The target is the universal stress protein UspA-related nucleotide-binding protein from Archaea.

Target sequence: MDFQNILVPTDGSDNTRAAIEKAFELARIAGGRITALYVKDKGSSDGTASSAVSKVSQLGEQYGVPVEERIESGSPAAVIAGMSSEFDVIVMGTLGRTGFKKVLVGSVAETVVKNAVCPVIVVRKTE

Starting binder sequence: MKSLKELFEEFFELLREIRKRIKEENEEAELTEEEQEKLAEILNEIEEKGFSDDFVEGFFIDGMFNLANGYVLAVYYDKEKKEVTVEIEKLN

A model of the two together, with the target as the first chain:
């Protein structure tokens, strides 16, 4: 199963950093590319969205991995799951819980895991 | 000798097979003994090859990978023992 086309949702925060780093290492192994996705909600500014995906593109230059920037609007879980047919794998973060069952309020990762049609990697928080 | 890319391709294909089984069976999900053995073998090879190629130890195998019906494969890497453990978990 090929894994060259990788979707990486980001909110611009340090909480998505571990997922972004793992995605770049996976892309290097595959000889693939990353799509950095920011999903705007009601409170998001265009500046915040652009800054978030631009940080991922800057890492792409360092890793030698092509990056496409995508900004979409809507419910993050619905947008991410709806895009899953376009990608070989989704790499996304979590709250860093280890060894515990977790119910997440506004549980984007849970919904994407349940509804995506491609493999989804949920990266544990480092520490 | 398999490349790290080939090992990951095999891992994702094994996940796809497990996901299909769990979805089709529509039962409380457990890994079969054969599945646990195959996962451990592939993940150990990935760890050994990644270490040999100067990737970070445990980088690709410590996480959660979607299966079906809200189940995930939870992969843990013990750096002290250099051991991979896998278990199936249900999100919620």
């Amino acid at each position: 199963m090929d894994f060259q086309n990788i979707l990486v949702p980001t909110d611009g925060s340090d909480n998505t950093r571990a997922a972004i780093e793992k995605a770049f290492e996976l892309a290097r192994i595959a000889g693939g590319r990353i799509t950095a996705l920011y999903v705007k909600d009601k409170g998001s500014s265009d500046g915040t969205a652009s800054s978030a995906v631009s940080k991922v593109s800057q890492l792409g230059e360092q890793y030698g991995v092509p990056v496409e920037e995508r900004i979409e609007s809507g419910s993050p879980a619905a947008v991410i799951a709806g895009m899953s047919s376009e990608f070989d794998v989704i790499v996304m973060g979590t709250l860093g819980r280890t060894g515990f069952k977790k119910v997440l309020v506004g549980s984007v990762a849970e919904t994407v895991v349940k509804n995506a049609v491609c493999p989804v990697i949920v990266v544990r928080k480092t520490e | 000798m398999k490349s790290l890319k080939e090992l990951f391709e095999e891992f994702f294909e094994l996940l796809r097979e497990i996901r299909k089984r769990i979805k089709e069976e529509n039962e409380e999900a457990e890994l079969t003994e054969e599945e646990q053995e195959k996962l451990a073998e592939i993940l150990n090879e990935i760890e050994e090859k990644g270490f040999s190629d100067d990737f970070v130890e445990g980088f690709f195998i410590d996480g959660m990978f979607n299966l079906a019906n809200g189940y995930v494969l939870a992969v843990y890497y013990d750096k002290e023992k250099k051991e991979v453990t896998v278990e199936i978990e249900k999100l919620n």

All structures and binding effects described here are model predictions, and experiments might show something different.

The first mutant combines M64I, in the binder's first strand, with A74D, in its second. Met64 lies against the target's Val122 and pairs with its backbone, while Ala74 only grazes the target's Arg124. Predicted binding is stronger, and this mutant becomes the reference. Ile64 keeps the backbone pairing, both new side chains reach the target's Val103, and Asp74 forms a salt bridge with Arg124. The charge pairing is a plausible source of the gain, although the two substitutions cannot be credited separately.

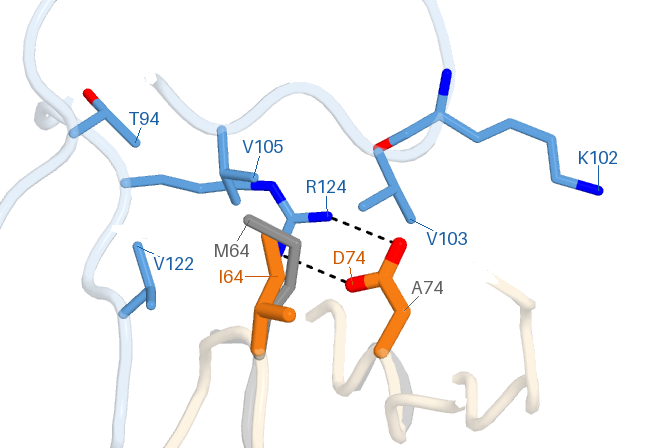
M64I and A74D near the target's Val103, Val122 and Arg124, with old side chains in gray, new ones in orange and target residues in blue. These views use one predicted model apiece and draw its polar contacts as dashes; some don't hold up in repeat predictions, and the text doesn't count them.

I64V and D74K alter the same positions, where the reference touches the target's Val103 and pairs with Val122 and Arg124. The mutant is predicted to bind worse, so Ile64 and Asp74 stay. The shorter Val64 retains only the backbone hydrogen bond, and Lys74 merely brushes the target's Lys101 and Val103. Replacing the salt bridge with a positive charge in an already basic region probably costs binding, and the reduced packing may contribute.

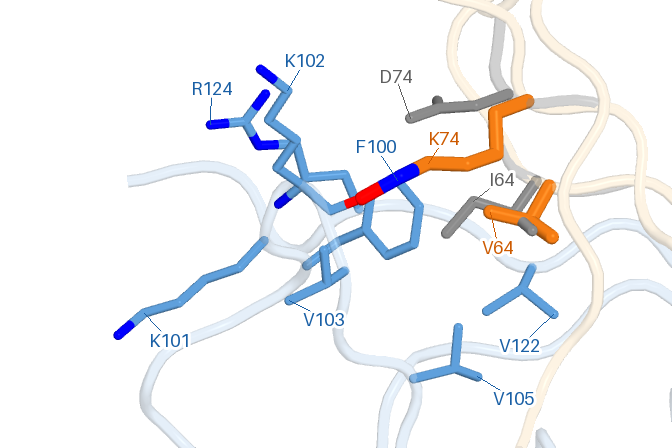
I64V and D74K, with the target's Lys101, Val103, Val122 and Arg124.

F59E replaces a loop residue resting on the target's Lys22, Glu25 and Ile29, while E87Y changes a third-strand residue with no lasting target contact. Predicted binding is essentially unchanged, and neither is kept. Glu59 makes only a hydrogen bond involving the backbone with Lys22, Tyr87 finds no partner, and binder positions 64 and 74 lose touch with Val103. The Phe59 ring thus appears dispensable, at least in this combination.

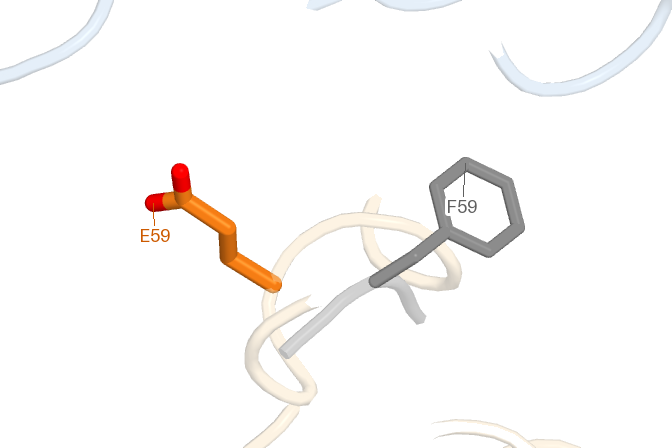
F59E, with the old binder overlaid on the new pose and no target residue near enough to draw.

N66Q lengthens a first-strand side chain by one methylene. Asn66 nestles against the target's Val113, Pro119 and Val120 and hydrogen-bonds to the backbone of Cys118 and Val120. This substitution is expected to hurt greatly and is discarded. Gln66 still bonds to Val120, but it gives up Cys118 and Pro119 and turns to the backbone of Val113 and Ala116. Since the amide chemistry is the same, the site seems to require the shorter reach of asparagine.

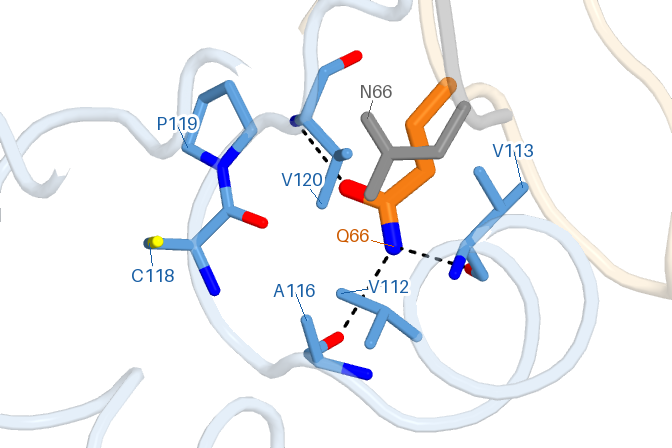
N66Q among the target's Val113, Ala116, Cys118, Pro119 and Val120.

In the binder's first helix, F8L replaces a ring that contacts the target's Phe3, Leu26 and Ile29. The mutant is predicted to bind better and becomes the new reference. Leu8 holds Phe3 and Ile29, while the binder's Phe59 and Ile61 take over Leu26, and its Asn92 gains a hydrogen bond with the target's Lys114. A smaller hydrophobic residue may leave room for the neighboring loop to settle against the target helix.

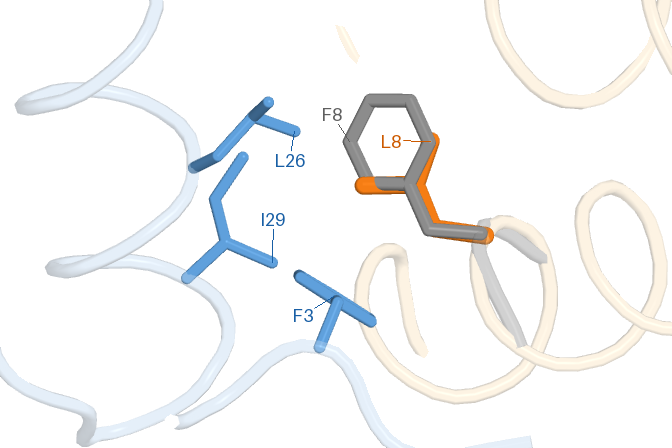
F8L beside the target's Phe3, Leu26 and Ile29.

One helical turn along, F12Y adds a hydroxyl to a ring seated against the target's Met1, Phe3 and Ile121. Predicted binding is much weaker, and Phe12 is retained. Tyr12 touches Pro119 in place of Met1, and the binder's Leu8 comes away from Phe3. This nonpolar pocket probably has neither space nor a hydrogen-bond partner for the hydroxyl.

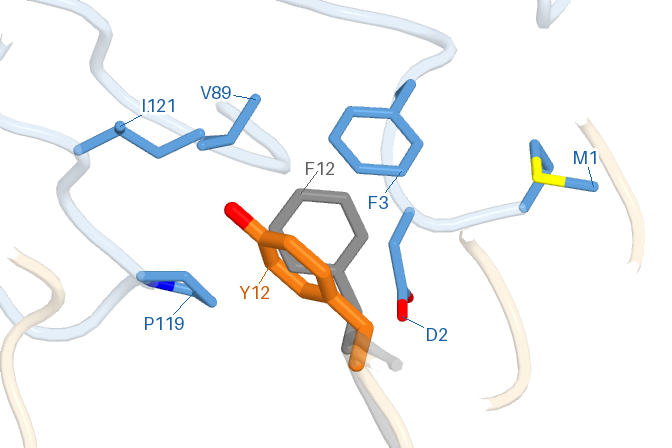
F12Y, with the target's Met1, Phe3, Pro119 and Ile121.

D54S removes the charge from a binder loop residue that makes no stable contact with the target. No real change in binding is predicted, and the reference stands. Ser54 is equally unengaged, as expected for a position outside the interface.

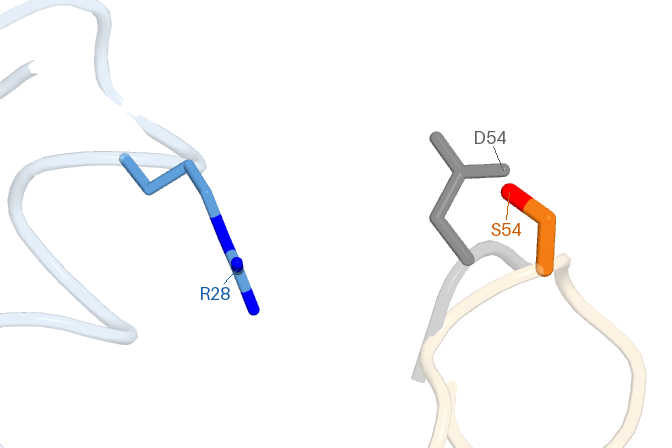
D54S and the target's Arg28.

D62G removes a loop side chain that forms a salt bridge with the target's Lys22. The mutant is predicted to bind worse and is not carried forward. Gly62 still hydrogen-bonds to Lys22 through its backbone, but this apparently does not replace the charge pairing. Glycine may also make the loop more flexible.

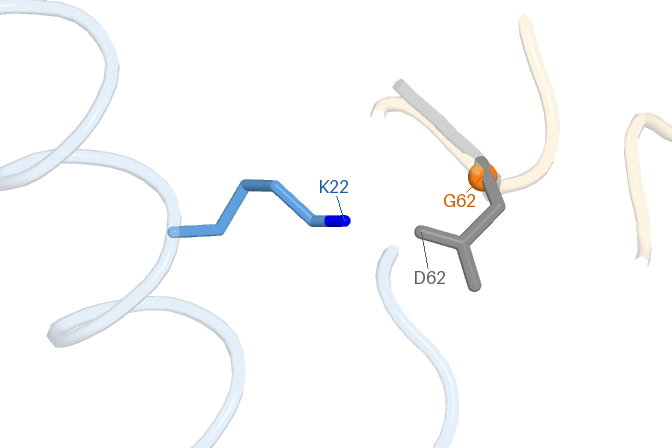
D62G next to the target's Lys22.

L8K and F60E put charges at two hydrophobic positions. Leu8 sits against the target's Phe3 and Ile29, and the loop residue Phe60 has a backbone-mediated hydrogen bond with Lys22. Together they are expected to hurt severely, and both are dropped. Lys8 scarcely reaches Ile29, and the binder's Leu4, Lys5 and Phe12 also lose contacts. Glu60 lies against the target's Lys22 and Leu26, close to the like charge of Glu25. Loosening of the helix from its hydrophobic patch, electrostatic repulsion, or both could be responsible.

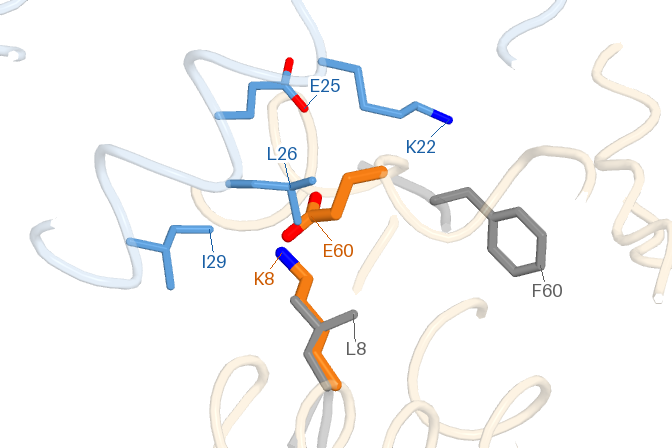
L8K and F60E with the target's Lys22, Glu25, Leu26 and Ile29, the old binder overlaid on the new pose.

G70Y places a large ring at a loop position that only skims the target's Lys114. Predicted binding becomes far weaker, so Gly70 stays. Tyr70 does rest on Lys114, but the binder's Phe59 and Ile61 leave the target's Leu26, and Asp62 switches from Lys22 to Arg124. The loop may need a backbone conformation that glycine allows, or the ring may displace the binder. A new local contact can evidently come at a cost elsewhere.

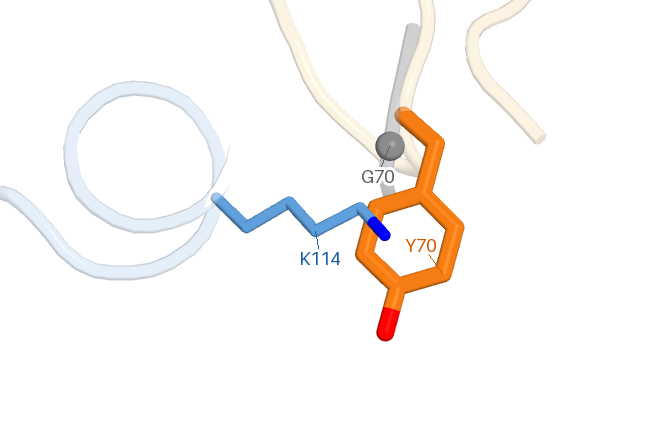
G70Y and the target's Lys114.

I61F enlarges a loop residue that leans on the target's Leu26. This mutant is predicted to bind worse, leaving the reference as it is. Phe61 makes only glancing contact with Lys22 and Leu26, and the binder's Phe59 loses Leu26 as well. The compact, branched isoleucine seems to fit this space better than a flat ring.

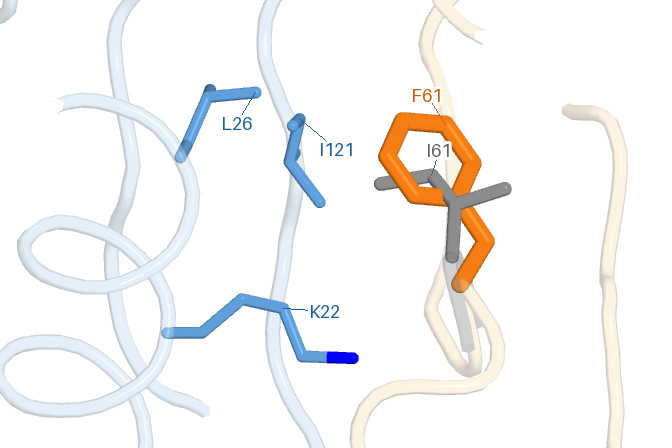
I61F near the target's Lys22, Leu26 and Ile121.

E9K is paired with F59P. The binder's helical Glu9 touches the target's Phe3 and lies near the like-charged Asp2, while Phe59 covers Glu25, Leu26 and Ile29. Predicted binding is weaker, and neither substitution is adopted. Lys9 forms no salt bridge with Asp2, Pro59 hardly meets the target, and the binder's Ile61 and Asp62 lose Leu26 and Lys22, respectively. Because the mutant containing F59E was tolerated, loss of the ring is an incomplete explanation. Proline may distort the loop, or Lys9 may carry the penalty.

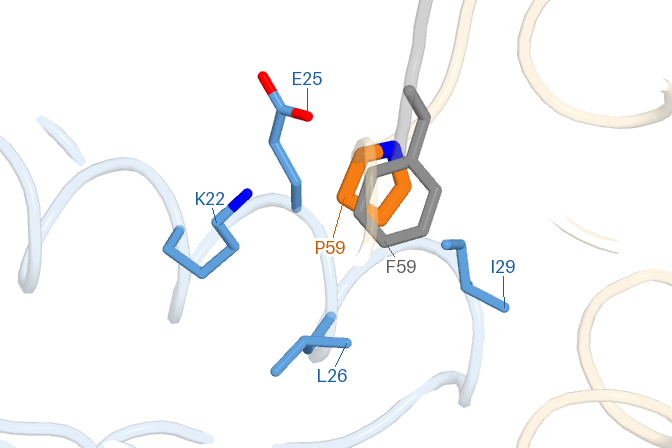
F59P, with the target's Lys22, Glu25, Leu26 and Ile29.

E9F again replaces the glutamate beside the target's Asp2 and Phe3, this time with G63K, at a first-strand position that lightly touches the target's Ile121, Val122 and Arg124. The pair is expected to hurt and is set aside. Phe9 moves to Met1, while Lys63 contacts the target's Val123 and brings its positive charge close to Lys22. The binder's Phe60 and Ile61 lose their contacts. Repulsion and crowding at position 63 are plausible causes, although both mutants lacking Glu9 fare worse and its role remains unresolved.

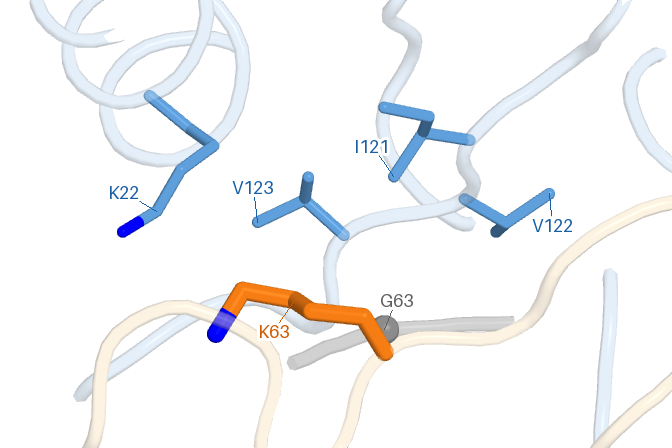
G63K among the target's Lys22, Ile121, Val122 and Val123.

E89K reverses the charge of a third-strand residue lying against the target's Val103. Predicted binding stays about level, and Glu89 remains. Lys89 rests on the neighboring Leu104 instead, which suggests that this contact needs the hydrocarbon stem of the side chain more than a particular charge.

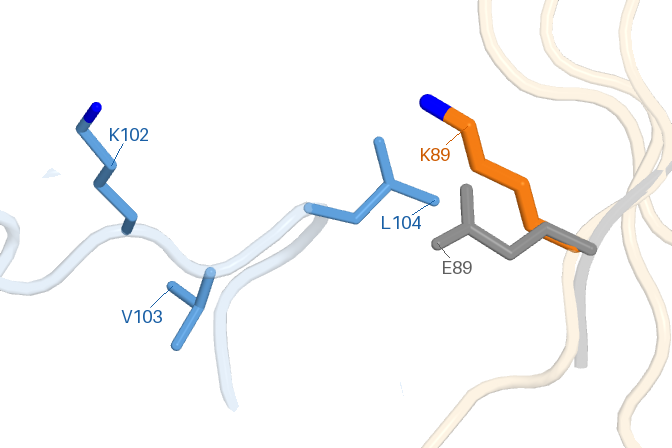
E89K beside the target's Lys102, Val103 and Leu104.

F55N exchanges a loop ring that touches the target's Ile29 for a small polar group. The mutant is predicted to bind about as well as the reference and does not replace it. Asn55 has no persistent contact, and the hydrogen bond between the binder's Asn92 and the target's Lys114 disappears. Both lost interactions appear to be peripheral.

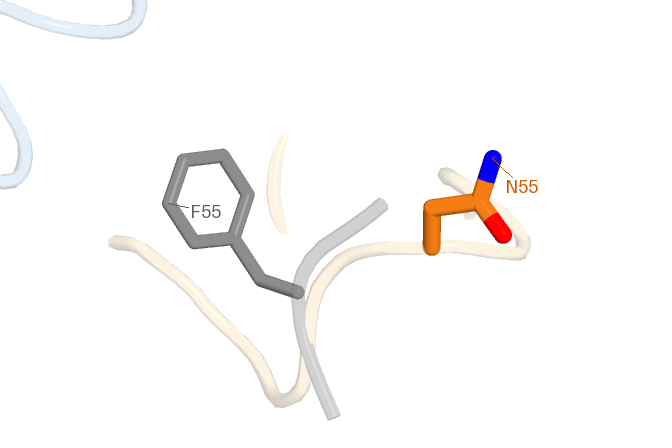
F55N, with the old binder superimposed on the new pose and no target residue within drawing range.

E13V changes a first-helix residue that just brushes the target's Met1. It is expected neither to help nor to hurt, and Glu13 is kept. Val13 makes no steady contact, so the added hydrophobicity probably has nothing to act on.

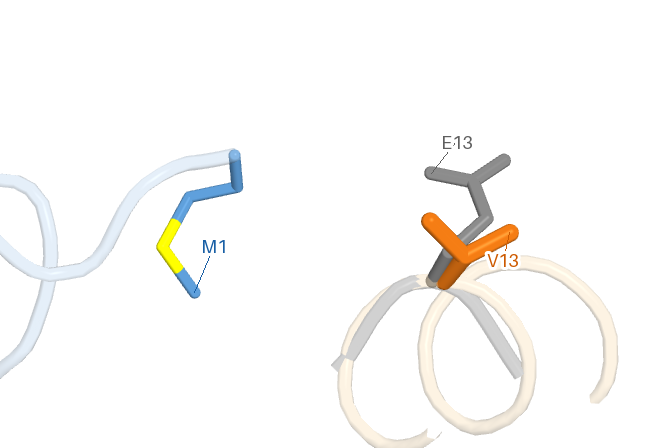
E13V and the target's Met1.

The best design overall carries F8L, M64I and A74D. It is predicted to bind far better than the starting binder, and its interface is modelled with confidence.

Final binder sequence: MKSLKELLEEFFELLREIRKRIKEENEEAELTEEEQEKLAEILNEIEEKGFSDDFVEGFFIDGIFNLANGYVLDVYYDKEKKEVTVEIEKLN

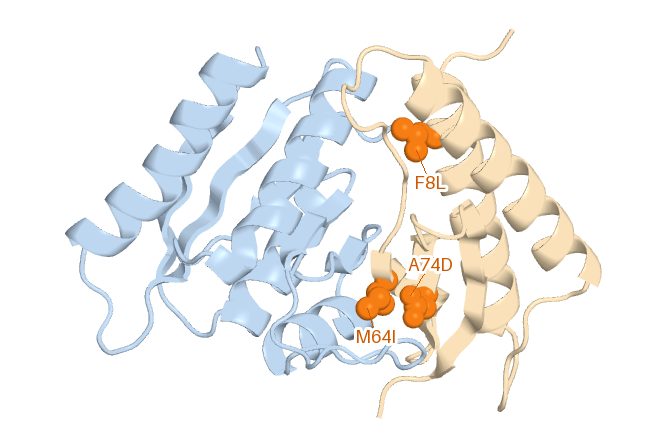
The final complex, with the target in pale blue, the binder in pale orange and the side chains that differ from the start as orange spheres.

The predictions favor a binder that covers the target's hydrophobic patch of Met1, Phe3, Leu26, Ile29 and Ile121 with closely fitting nonpolar side chains: leucine at binder position 8, phenylalanine at 12 and isoleucine at 61. They also favor a strand that pairs with the backbone of the target's Val120 and Val122, with isoleucine at 64 and specifically asparagine at 66. Acidic residues at 62 and 74 complement the target's Lys22 and Arg124, and glycine is preferred at 70. Binder positions 13, 54, 55, 87 and 89 appear tolerant of the substitutions tried.

The changes to avoid, on these predictions, are a hydroxyl at 12, a longer amide at 66, rings at 61 or 70, and loss of the acid at 62. Charges at 8 and 60, proline at 59, and lysine at 63 or 74 also look unfavorable, although each was tested only alongside another substitution.